# Design review: an antibody Fv against phosphoribosylglycinamide formyltransferase

The target is phosphoribosylglycinamide formyltransferase.

Target sequence: MSLRVAILLSGSGSNMAALADSMTGLHPARPCLVLSNVPGAGGLERAAERDIPTATVDHRPFKGDRAAFEAALQDRLVEAAPDLVCLAGFIRILTAPFIASWEGRMLNIHPSLLPKYRGLDTHARALAAGDIEAGCTVHEVTAELDDGPILGQARVPIRPGDTPDSLAARVLKAEHELYPSVLRRVAEGERSPLLLG

Starting design, VH and VL, each numbered sequentially along its chain: VH: QVQLQQSGPELVRPGVSVKISCKGSGHTSIYSEMHWVRQSHVKSLEWIGVIYIFVGVTNYNQRFKGKATMTVDKSSSTAYLELARLTSEDSAIYYCSRTPTDGDVPMEYWGQGTTLTVSS VL: DIMLTQSPLSLPVSLGDQASISCRSSQGLTGSSGVSPLEWYLQKPGQSPKLLIYKVSTRFSGVPDRFSGSGSGTDFILKISRVEAEDLGVYYCFQILTLQQTFGGGTKLEIK

In silico complex, binder last:
Amino acid sequence: MSLRVAILLSGSGSNMAALADSMTGLHPARPCLVLSNVPGAGGLERAAERDIPTATVDHRPFKGDRAAFEAALQDRLVEAAPDLVCLAGFIRILTAPFIASWEGRMLNIHPSLLPKYRGLDTHARALAAGDIEAGCTVHEVTAELDDGPILGQARVPIRPGDTPDSLAARVLKAEHELYPSVLRRVAEGERSPLLLG
Amino acid sequence: QVQLQQSGPELVRPGVSVKISCKGSGHTSIYSEMHWVRQSHVKSLEWIGVIYIFVGVTNYNQRFKGKATMTVDKSSSTAYLELARLTSEDSAIYYCSRTPTDGDVPMEYWGQGTTLTVSS
Amino acid sequence: DIMLTQSPLSLPVSLGDQASISCRSSQGLTGSSGVSPLEWYLQKPGQSPKLLIYKVSTRFSGVPDRFSGSGSGTDFILKISRVEAEDLGVYYCFQILTLQQTFGGGTKLEIK
Repeated sequence: MSLRVAILLSGSGSNMAALADSMTGLHPARPCLVLSNVPGAGGLERAAERDIPTATVDHRPFKGDRAAFEAALQDRLVEAAPDLVCLAGFIRILTAPFIASWEGRMLNIHPSLLPKYRGLDTHARALAAGDIEAGCTVHEVTAELDDGPILGQARVPIRPGDTPDSLAARVLKAEHELYPSVLRRVAEGERSPLLLG
Repeated sequence: QVQLQQSGPELVRPGVSVKISCKGSGHTSIYSEMHWVRQSHVKSLEWIGVIYIFVGVTNYNQRFKGKATMTVDKSSSTAYLELARLTSEDSAIYYCSRTPTDGDVPMEYWGQGTTLTVSS
Repeated sequence: DIMLTQSPLSLPVSLGDQASISCRSSQGLTGSSGVSPLEWYLQKPGQSPKLLIYKVSTRFSGVPDRFSGSGSGTDFILKISRVEAEDLGVYYCFQILTLQQTFGGGTKLEIK
């Protein structure tokens, strides 16, 4: 029986598209829901084009009430009954009680070589530090931001003249390879880290 | 301390377009939302719309579709409101207001306002 | 669109008076958790609007406790227990239940 995968996003959904396109044929997993907290996010249209069910849980009415937002989010997830939740550019920080509901079943991709550059603006920070490499990390989500068990990393060279935008584009291509590869491994029961690059 | 600095007052002829800027400074995240609100003598406060800065997704008040275009330049932390085919009814003070996507309130920080006067 | 109707349009007071401002919605503002996403803003003369209260009754940081909000369904009230000179201006309610967010028409709090 194929693992059911829900994908959460806030934006254009390029990682969602890469994940969904990889889950074809005899793949051990299949997408069951794409959900956004942003009405009209491009990823919702991309999911609909792939015949994947979509949902929107707009966070704006829930500002100041994270529990109510997460209850609405959880209602949609429970309805879809996923085995695995993939965060793919989902902007909202989730609380510990919500994460505990999905312990061991929630993945995220972060655009740095964790543990370096937890948090925001990773490409600008790597360039400012004079790093010669950047990359991305897929990890299990825990209550500590960007600090769960690492399931994979992809290294990407920093080239002379890179801007944050040019580096981000190069790293994004690596994300589109890494996240689907880690997803397949996790769906096959493999949790040891995958290293690319 | 987040600060929003809007571009200066505009005096324009009917039928033209104008582009108002709103630049953030201080410790602001690109993972935030920018609202635009106008205040006219006739209609008081009107919500124009919101732009999700990181992704560029917009939600417009239906009454401003075709009139207003919201954009962002993430590298300069600047949001823009372009107003097209101006008439005297568009004369107003235009405000930007910003909040983190993960923040507790929808319109936390406000710009000083930009006065637009559309002449006869 | 959800219409918000404020009353009164003008509220003359003496300093130290109690003041009440009403906001009525054209439809119920109950969210999925039972929380209503209704806010109150104050615009002092010559200034930008500033947030006072969100979620009907939660005071924003730095807002004095003489301000209180209440209500449910379609009817919401902002109260000021003892009006001070710095409280003068125009009060607006605002809702974000739907994608078409709307302001009330405003209530001017002014000296008799």

Every structure and every outcome below is a structure prediction model's opinion of the interface; nothing here was measured in a laboratory.

## VH Y52E with VH V55T

The first candidate carries two mutations in CDR-H2 of VH, Y52E and V55T. It comes out far behind the starting design in the prediction, so the starting design remains the reference.

In the starting design, VH Tyr52 packs on the target's Val38, Pro39, His59 and Arg60, and also hydrogen-bonds to Arg60. Glu52 keeps only His59, through packing and a hydrogen bond. VH Val55 packs on the target's Gly11, whereas Thr55 packs on Val38 and Ile91. The whole pose shifts, and VH Glu33 loses its hydrogen bond to His59. A likely reason is the loss of the broad aromatic surface of Tyr52, but with two mutations made together the blame cannot be divided.

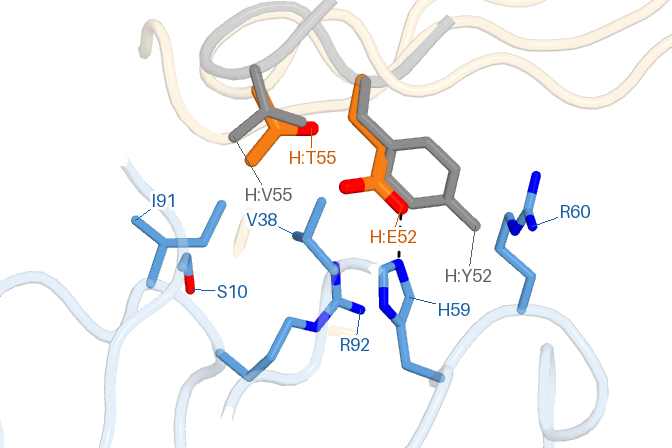
Close-up of VH Y52E and V55T, with the old side chains in gray, the new ones in orange and target residues including Val38, His59, Arg60 and Ile91 in blue; the old binder is laid onto the new pose. Throughout, dashed lines are the polar contacts of just the one model drawn; the text goes by what most predictions agree on, which may be fewer bonds.

## VL P37G

This candidate changes CDR-L1 of VL with P37G. The modelled interaction gets much weaker, and the starting design stays in place.

VL Pro37 makes only a marginal contact with the target's Pro61, and Gly37 makes no steady one. Elsewhere, the backbones of VH Thr101 and Gly103 lose their hydrogen bonds to the target's Lys63, while VH Asn59 gains one to the backbone of Pro39. Glycine has no side chain to offer Pro61, which may contribute, though so small a contact hardly accounts for so large a drop.

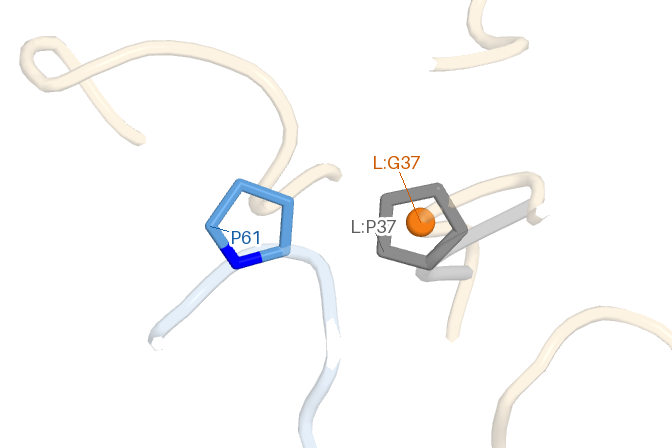
Close-up of VL P37G beside the target's Pro61.

## VH I30R

Here the mutation is I30R, in CDR-H1 of VH. Predicted affinity is higher, and this candidate becomes the best design so far.

VH Ile30 has no steady contact with the target; Arg30 packs on the target's Leu120. Around it, VH Val55 now also reaches Ser10, VH Val57 trades Gly40 for Ala41, and the side chain of VH Asn59 hydrogen-bonds to the backbone of Pro39. There are losses too: the backbone hydrogen bond from VH Thr101 to Lys63, and the packing of VH Asp102 on Ile93. The longer arginine probably helps by reaching a part of the target that isoleucine leaves untouched.

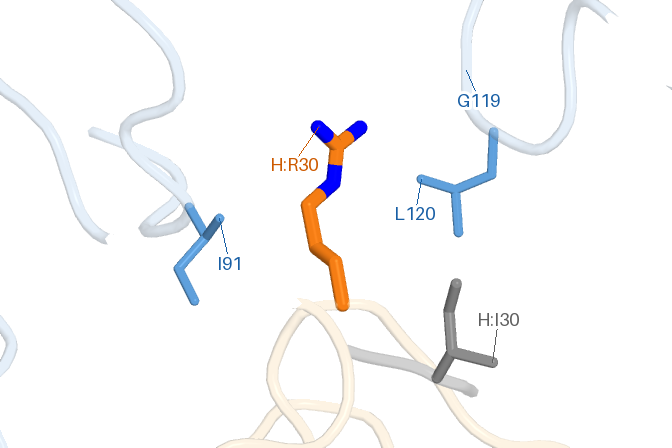
Close-up of VH I30R near the target's Ile91, Gly119 and Leu120, with the old binder laid onto the new pose.

## VL P37V

VL position 37 is changed again, this time by P37V. The candidate falls far behind in the prediction, and the design with VH Arg30 is kept.

In this design VL Pro37 packs properly on the target's Pro61, while Val37 only grazes it. VL Ile96, in CDR-L3, also loses its packing on Arg60. Valine is nonpolar like proline, so nonpolar character alone does not seem to be enough here; proline's particular shape may matter.

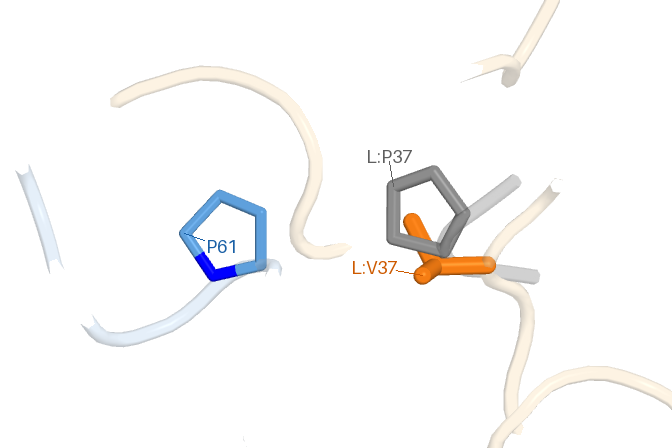
Close-up of VL P37V beside the target's Pro61.

## VH Y52H with VH D104E

This candidate pairs Y52H in CDR-H2 with D104E in CDR-H3, both in VH. Predicted affinity is far lower, and neither mutation is carried forward.

VH Tyr52 packs on the target's Val38 and His59 and hydrogen-bonds to Arg60. VH Asp104 pairs backbone to backbone with Gly64, packs on Arg66 and forms salt bridges with Arg66 and Arg92. After the change, the model cannot place either new side chain with confidence. Glutamate keeps the negative charge of aspartate but is longer, so the pair leaves open whether D104E does any harm by itself.

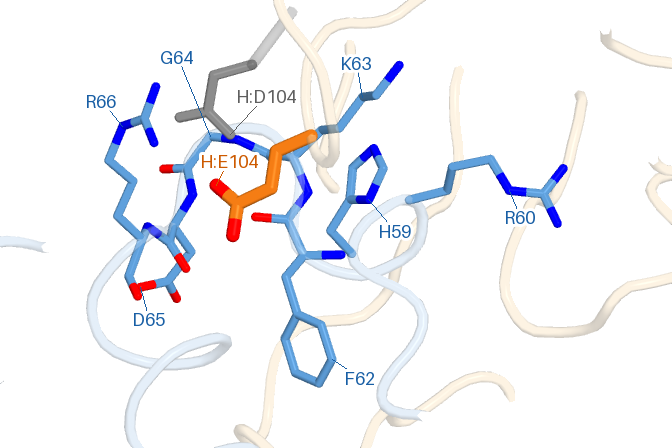
Close-up of VH D104E near target residues including Lys63, Gly64 and Arg66, with the variant laid onto the earlier design's pose.

## VH T101D

The next mutation is T101D, in CDR-H3 of VH. The candidate comes out ahead in the prediction and becomes the best design so far.

The contacts say little about why. Neither VH Thr101 nor Asp101 has a steady contact with the target in these models. The one recorded gain is next door but one, where the backbone of VH Gly103 hydrogen-bonds to the target's Arg92. A negative charge may suit this loop, which faces several of the target's basic residues, but no direct contact confirms that here.

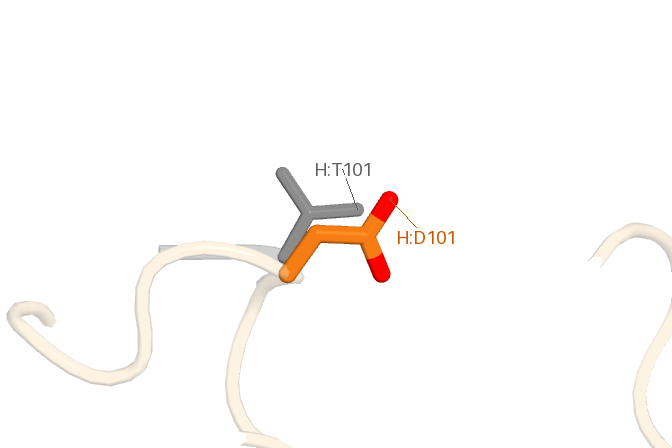
Close-up of VH T101D, with no target residue close enough to be drawn.

## VH V57D

In CDR-H2 of VH, V57D replaces a nonpolar side chain with a charged one. The modelled interaction gets much weaker, so VH Val57 stays.

VH Val57 packs on the target's Val38 and Ala41. Asp57 has no reliable placement in the model. The simplest inference is that a charged side chain is a poor match for these two nonpolar neighbors.

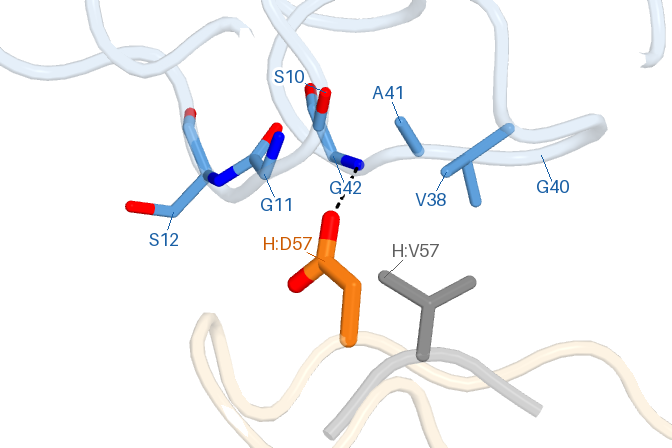
Close-up of VH V57D near target residues including Val38, Gly40 and Ala41.

## VL G31L

G31L adds a large nonpolar side chain to CDR-L1 of VL. The prediction hardly moves, and the best design so far is retained without the mutation.

VL Gly31 has no steady contact with the target, while Leu31 packs on Phe62. Nonpolar packing of this kind is often useful, yet here the added contact brings no clear predicted benefit, and the contacts do not show what offsets it.

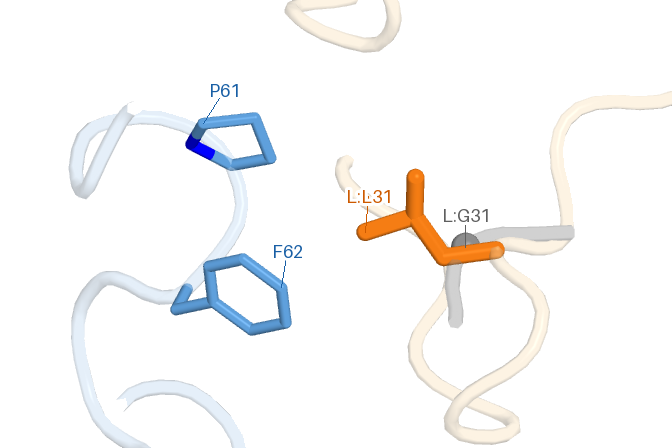
Close-up of VL G31L near the target's Pro61 and Phe62.

## VL I96W

I96W enlarges a side chain in CDR-L3 of VL. Predicted affinity is far lower, and VL Ile96 is kept.

VL Ile96 packs on the target's Arg60. The model finds no dependable position for Trp96. Tryptophan is much bulkier than isoleucine, so there may not be room for it at this point.

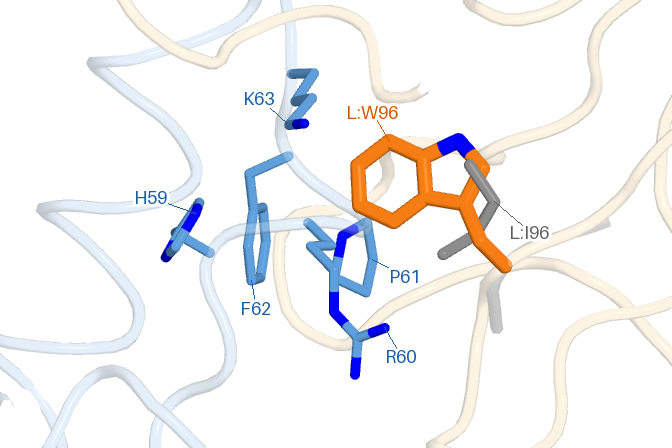
Close-up of VL I96W near target residues including Arg60, Pro61 and Lys63, with the variant laid onto the earlier design's pose.

## VH D104Q

This candidate tests VH position 104 in CDR-H3 alone, with D104Q. It lands far behind in the prediction, and VH Asp104 remains.

Both residues pair backbone to backbone with the target's Gly64 and pack on Arg66. What Gln104 lacks is the aspartate side chain's hydrogen bond to the backbone of Gly64 and its salt bridge with Arg92. Nearby, VH Asn59 loses its hydrogen bond to Arg60, and the backbones of VH Asp102 and Gly103 lose theirs to Arg66 and Arg92. Glutamine is neutral and cannot replace the salt bridge, which probably accounts for part of the drop.

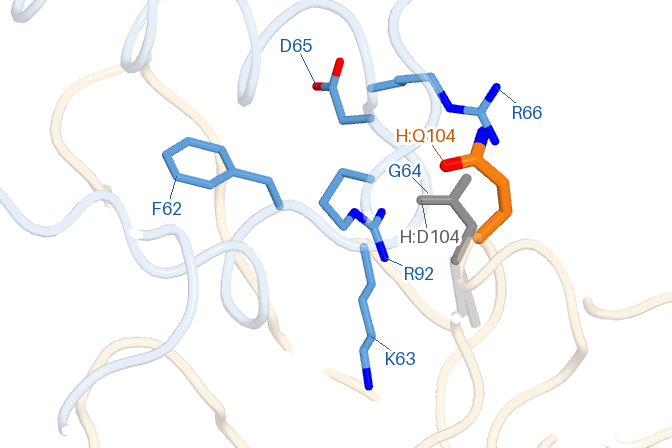
Close-up of VH D104Q near target residues including Gly64, Arg66 and Arg92.

## VH Y31R with VH V55T

Two VH mutations come together here: Y31R in CDR-H1 and V55T in CDR-H2. The modelled interaction gets stronger, and both are carried forward in the new best design so far.

VH Tyr31 packs on the target's Ile91, Arg92 and Ile93. Arg31 packs on Ile91 and Leu120, and its side chain hydrogen-bonds to the backbone of Ile91. Position 55 packs on Ser10 and Gly11 with either residue. VH Arg30 exchanges its packing on Leu120 for a salt bridge with Asp121, and VH Asp101 now forms one with Arg66. Exchanging Tyr31 for arginine may ease crowding of like charge by removing nothing basic, but that is not shown; the new polar contacts are the safer explanation, and this candidate alone cannot say which mutation matters more.

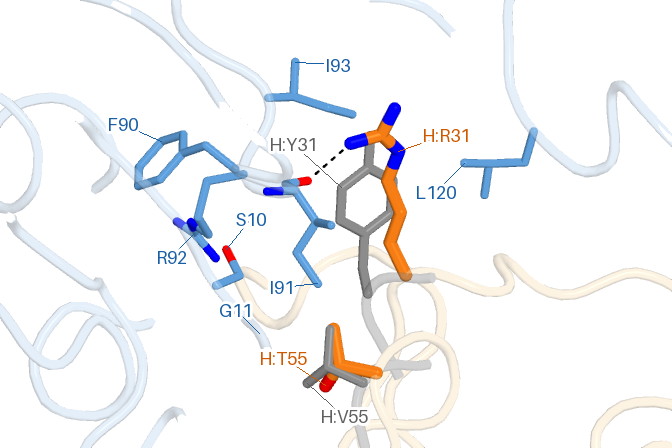
Close-up of VH Y31R and V55T near target residues including Ser10, Gly11, Ile91 and Leu120.

## VH G103A with VL Y54N

This candidate joins G103A in CDR-H3 of VH to Y54N in the VL framework. It comes out far behind in the prediction, and both mutations are dropped.

The backbone of VH Gly103 hydrogen-bonds to the target's Lys63, a contact Ala103 does not keep. VL Tyr54 packs on Lys63 and Gly64, but Asn54 scarcely meets them. VH Asp101 also loses its salt bridge with Arg66. Asparagine is smaller than tyrosine and not aromatic, which fits the lost packing, though the separate cost of each mutation is unknown.

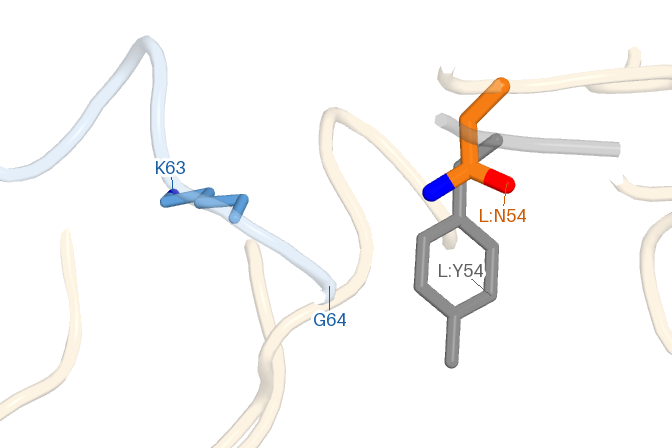
Close-up of VL Y54N near the target's Lys63 and Gly64.

## VH T55V

T55V returns CDR-H2 position 55 of VH to its original valine, with VH Arg31 still present. Predicted affinity is lower, by a plain rather than a large margin, so Thr55 stays.

Both residues pack on the target's Ser10 and Gly11, so the direct contacts do not separate them. The differences lie in CDR-H3: VH Asp101 loses its salt bridge with Arg66, and VH Asp102 loses its own with Arg92, while VH Asp104 gains one with Arg92. Threonine's polarity may suit this spot better, but the link to those changes is unclear.

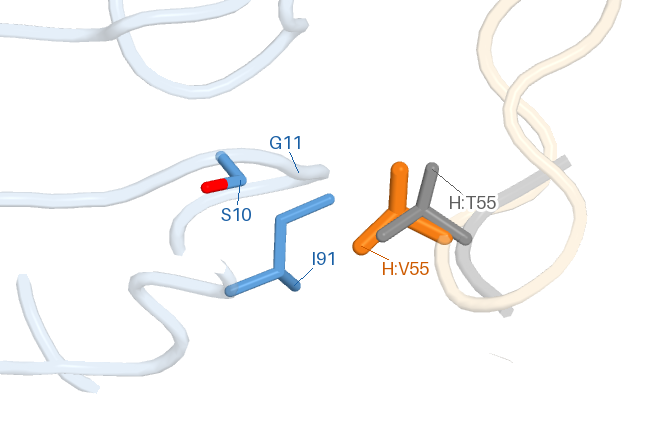
Close-up of VH T55V near the target's Ser10, Gly11 and Ile91.

## VH Y52H

Y52H now appears by itself in CDR-H2 of VH. The candidate falls far behind in the prediction, and VH Tyr52 is kept.

VH Tyr52 packs on the target's Val38 and His59 and hydrogen-bonds to Arg60. His52 has only a faint contact with Ile91. VH Asp102 also loses its packing on Ile93, and VL Ile96 its packing on Lys63. Histidine is aromatic too, but smaller, and probably cannot cover the same surface.

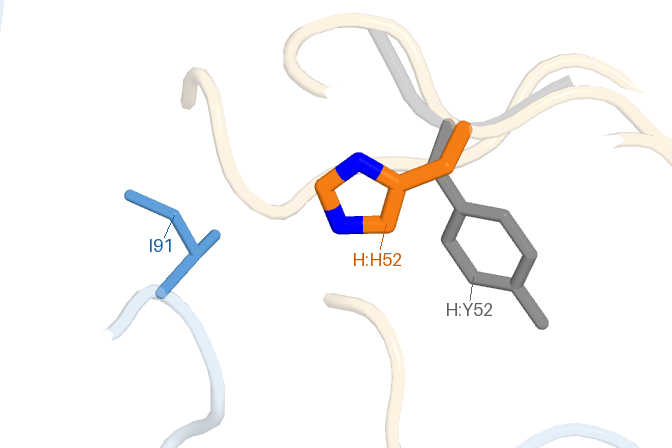
Close-up of VH Y52H near the target's Ile91, with the old binder laid onto the new pose.

## The final design

The overall best is the design with four VH mutations, I30R, Y31R, V55T and T101D. It is predicted to bind far better than the starting design.

Final design, VH and VL: VH: QVQLQQSGPELVRPGVSVKISCKGSGHTSRRSEMHWVRQSHVKSLEWIGVIYIFTGVTNYNQRFKGKATMTVDKSSSTAYLELARLTSEDSAIYYCSRTPDDGDVPMEYWGQGTTLTVSS VL: DIMLTQSPLSLPVSLGDQASISCRSSQGLTGSSGVSPLEWYLQKPGQSPKLLIYKVSTRFSGVPDRFSGSGSGTDFILKISRVEAEDLGVYYCFQILTLQQTFGGGTKLEIK

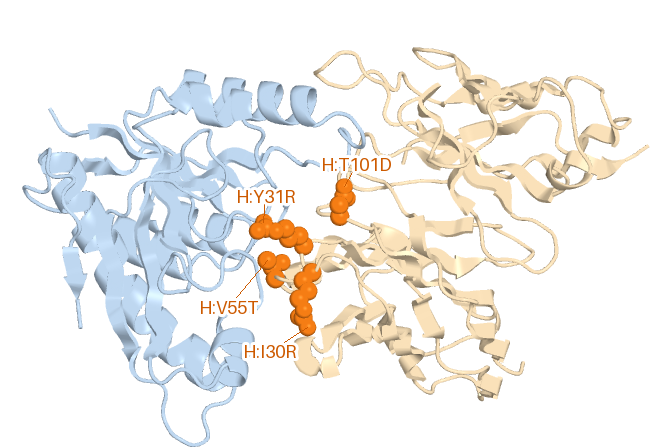
The whole final complex, with the target in pale blue, the binder in pale orange and the side chains that differ from the start as orange spheres.

## What this target wants from a binder

The predictions favor a VH-led interface. In CDR-H2, position 52 needs tyrosine's large aromatic side chain against the target's Val38, His59 and Arg60; histidine alone fails there, and glutamate fails in a pair. Position 57 should stay nonpolar against Val38 and Ala41, and aspartate is best avoided. At position 55, threonine is favored over valine once Arg31 is present.

CDR-H1 favors arginine at position 30, near Leu120 and Asp121. Arginine at 31 looks promising beside Ile91, but it was only introduced together with V55T.

CDR-H3 favors acidic side chains facing the target's Arg66 and Arg92. Aspartate at 104 should not become neutral glutamine, and glutamate remains unresolved because it was tried only alongside Y52H. Aspartate at 101 is favored, though its benefit appears before any direct contact does.

In VL, proline at 37 is worth keeping against Pro61, since both glycine and valine do much worse. Isoleucine at 96 should not grow to tryptophan. Filling position 31 with leucine gains nothing clear. VH Gly103 and VL Tyr54 are sensible to leave alone, but their mutations were tested only together.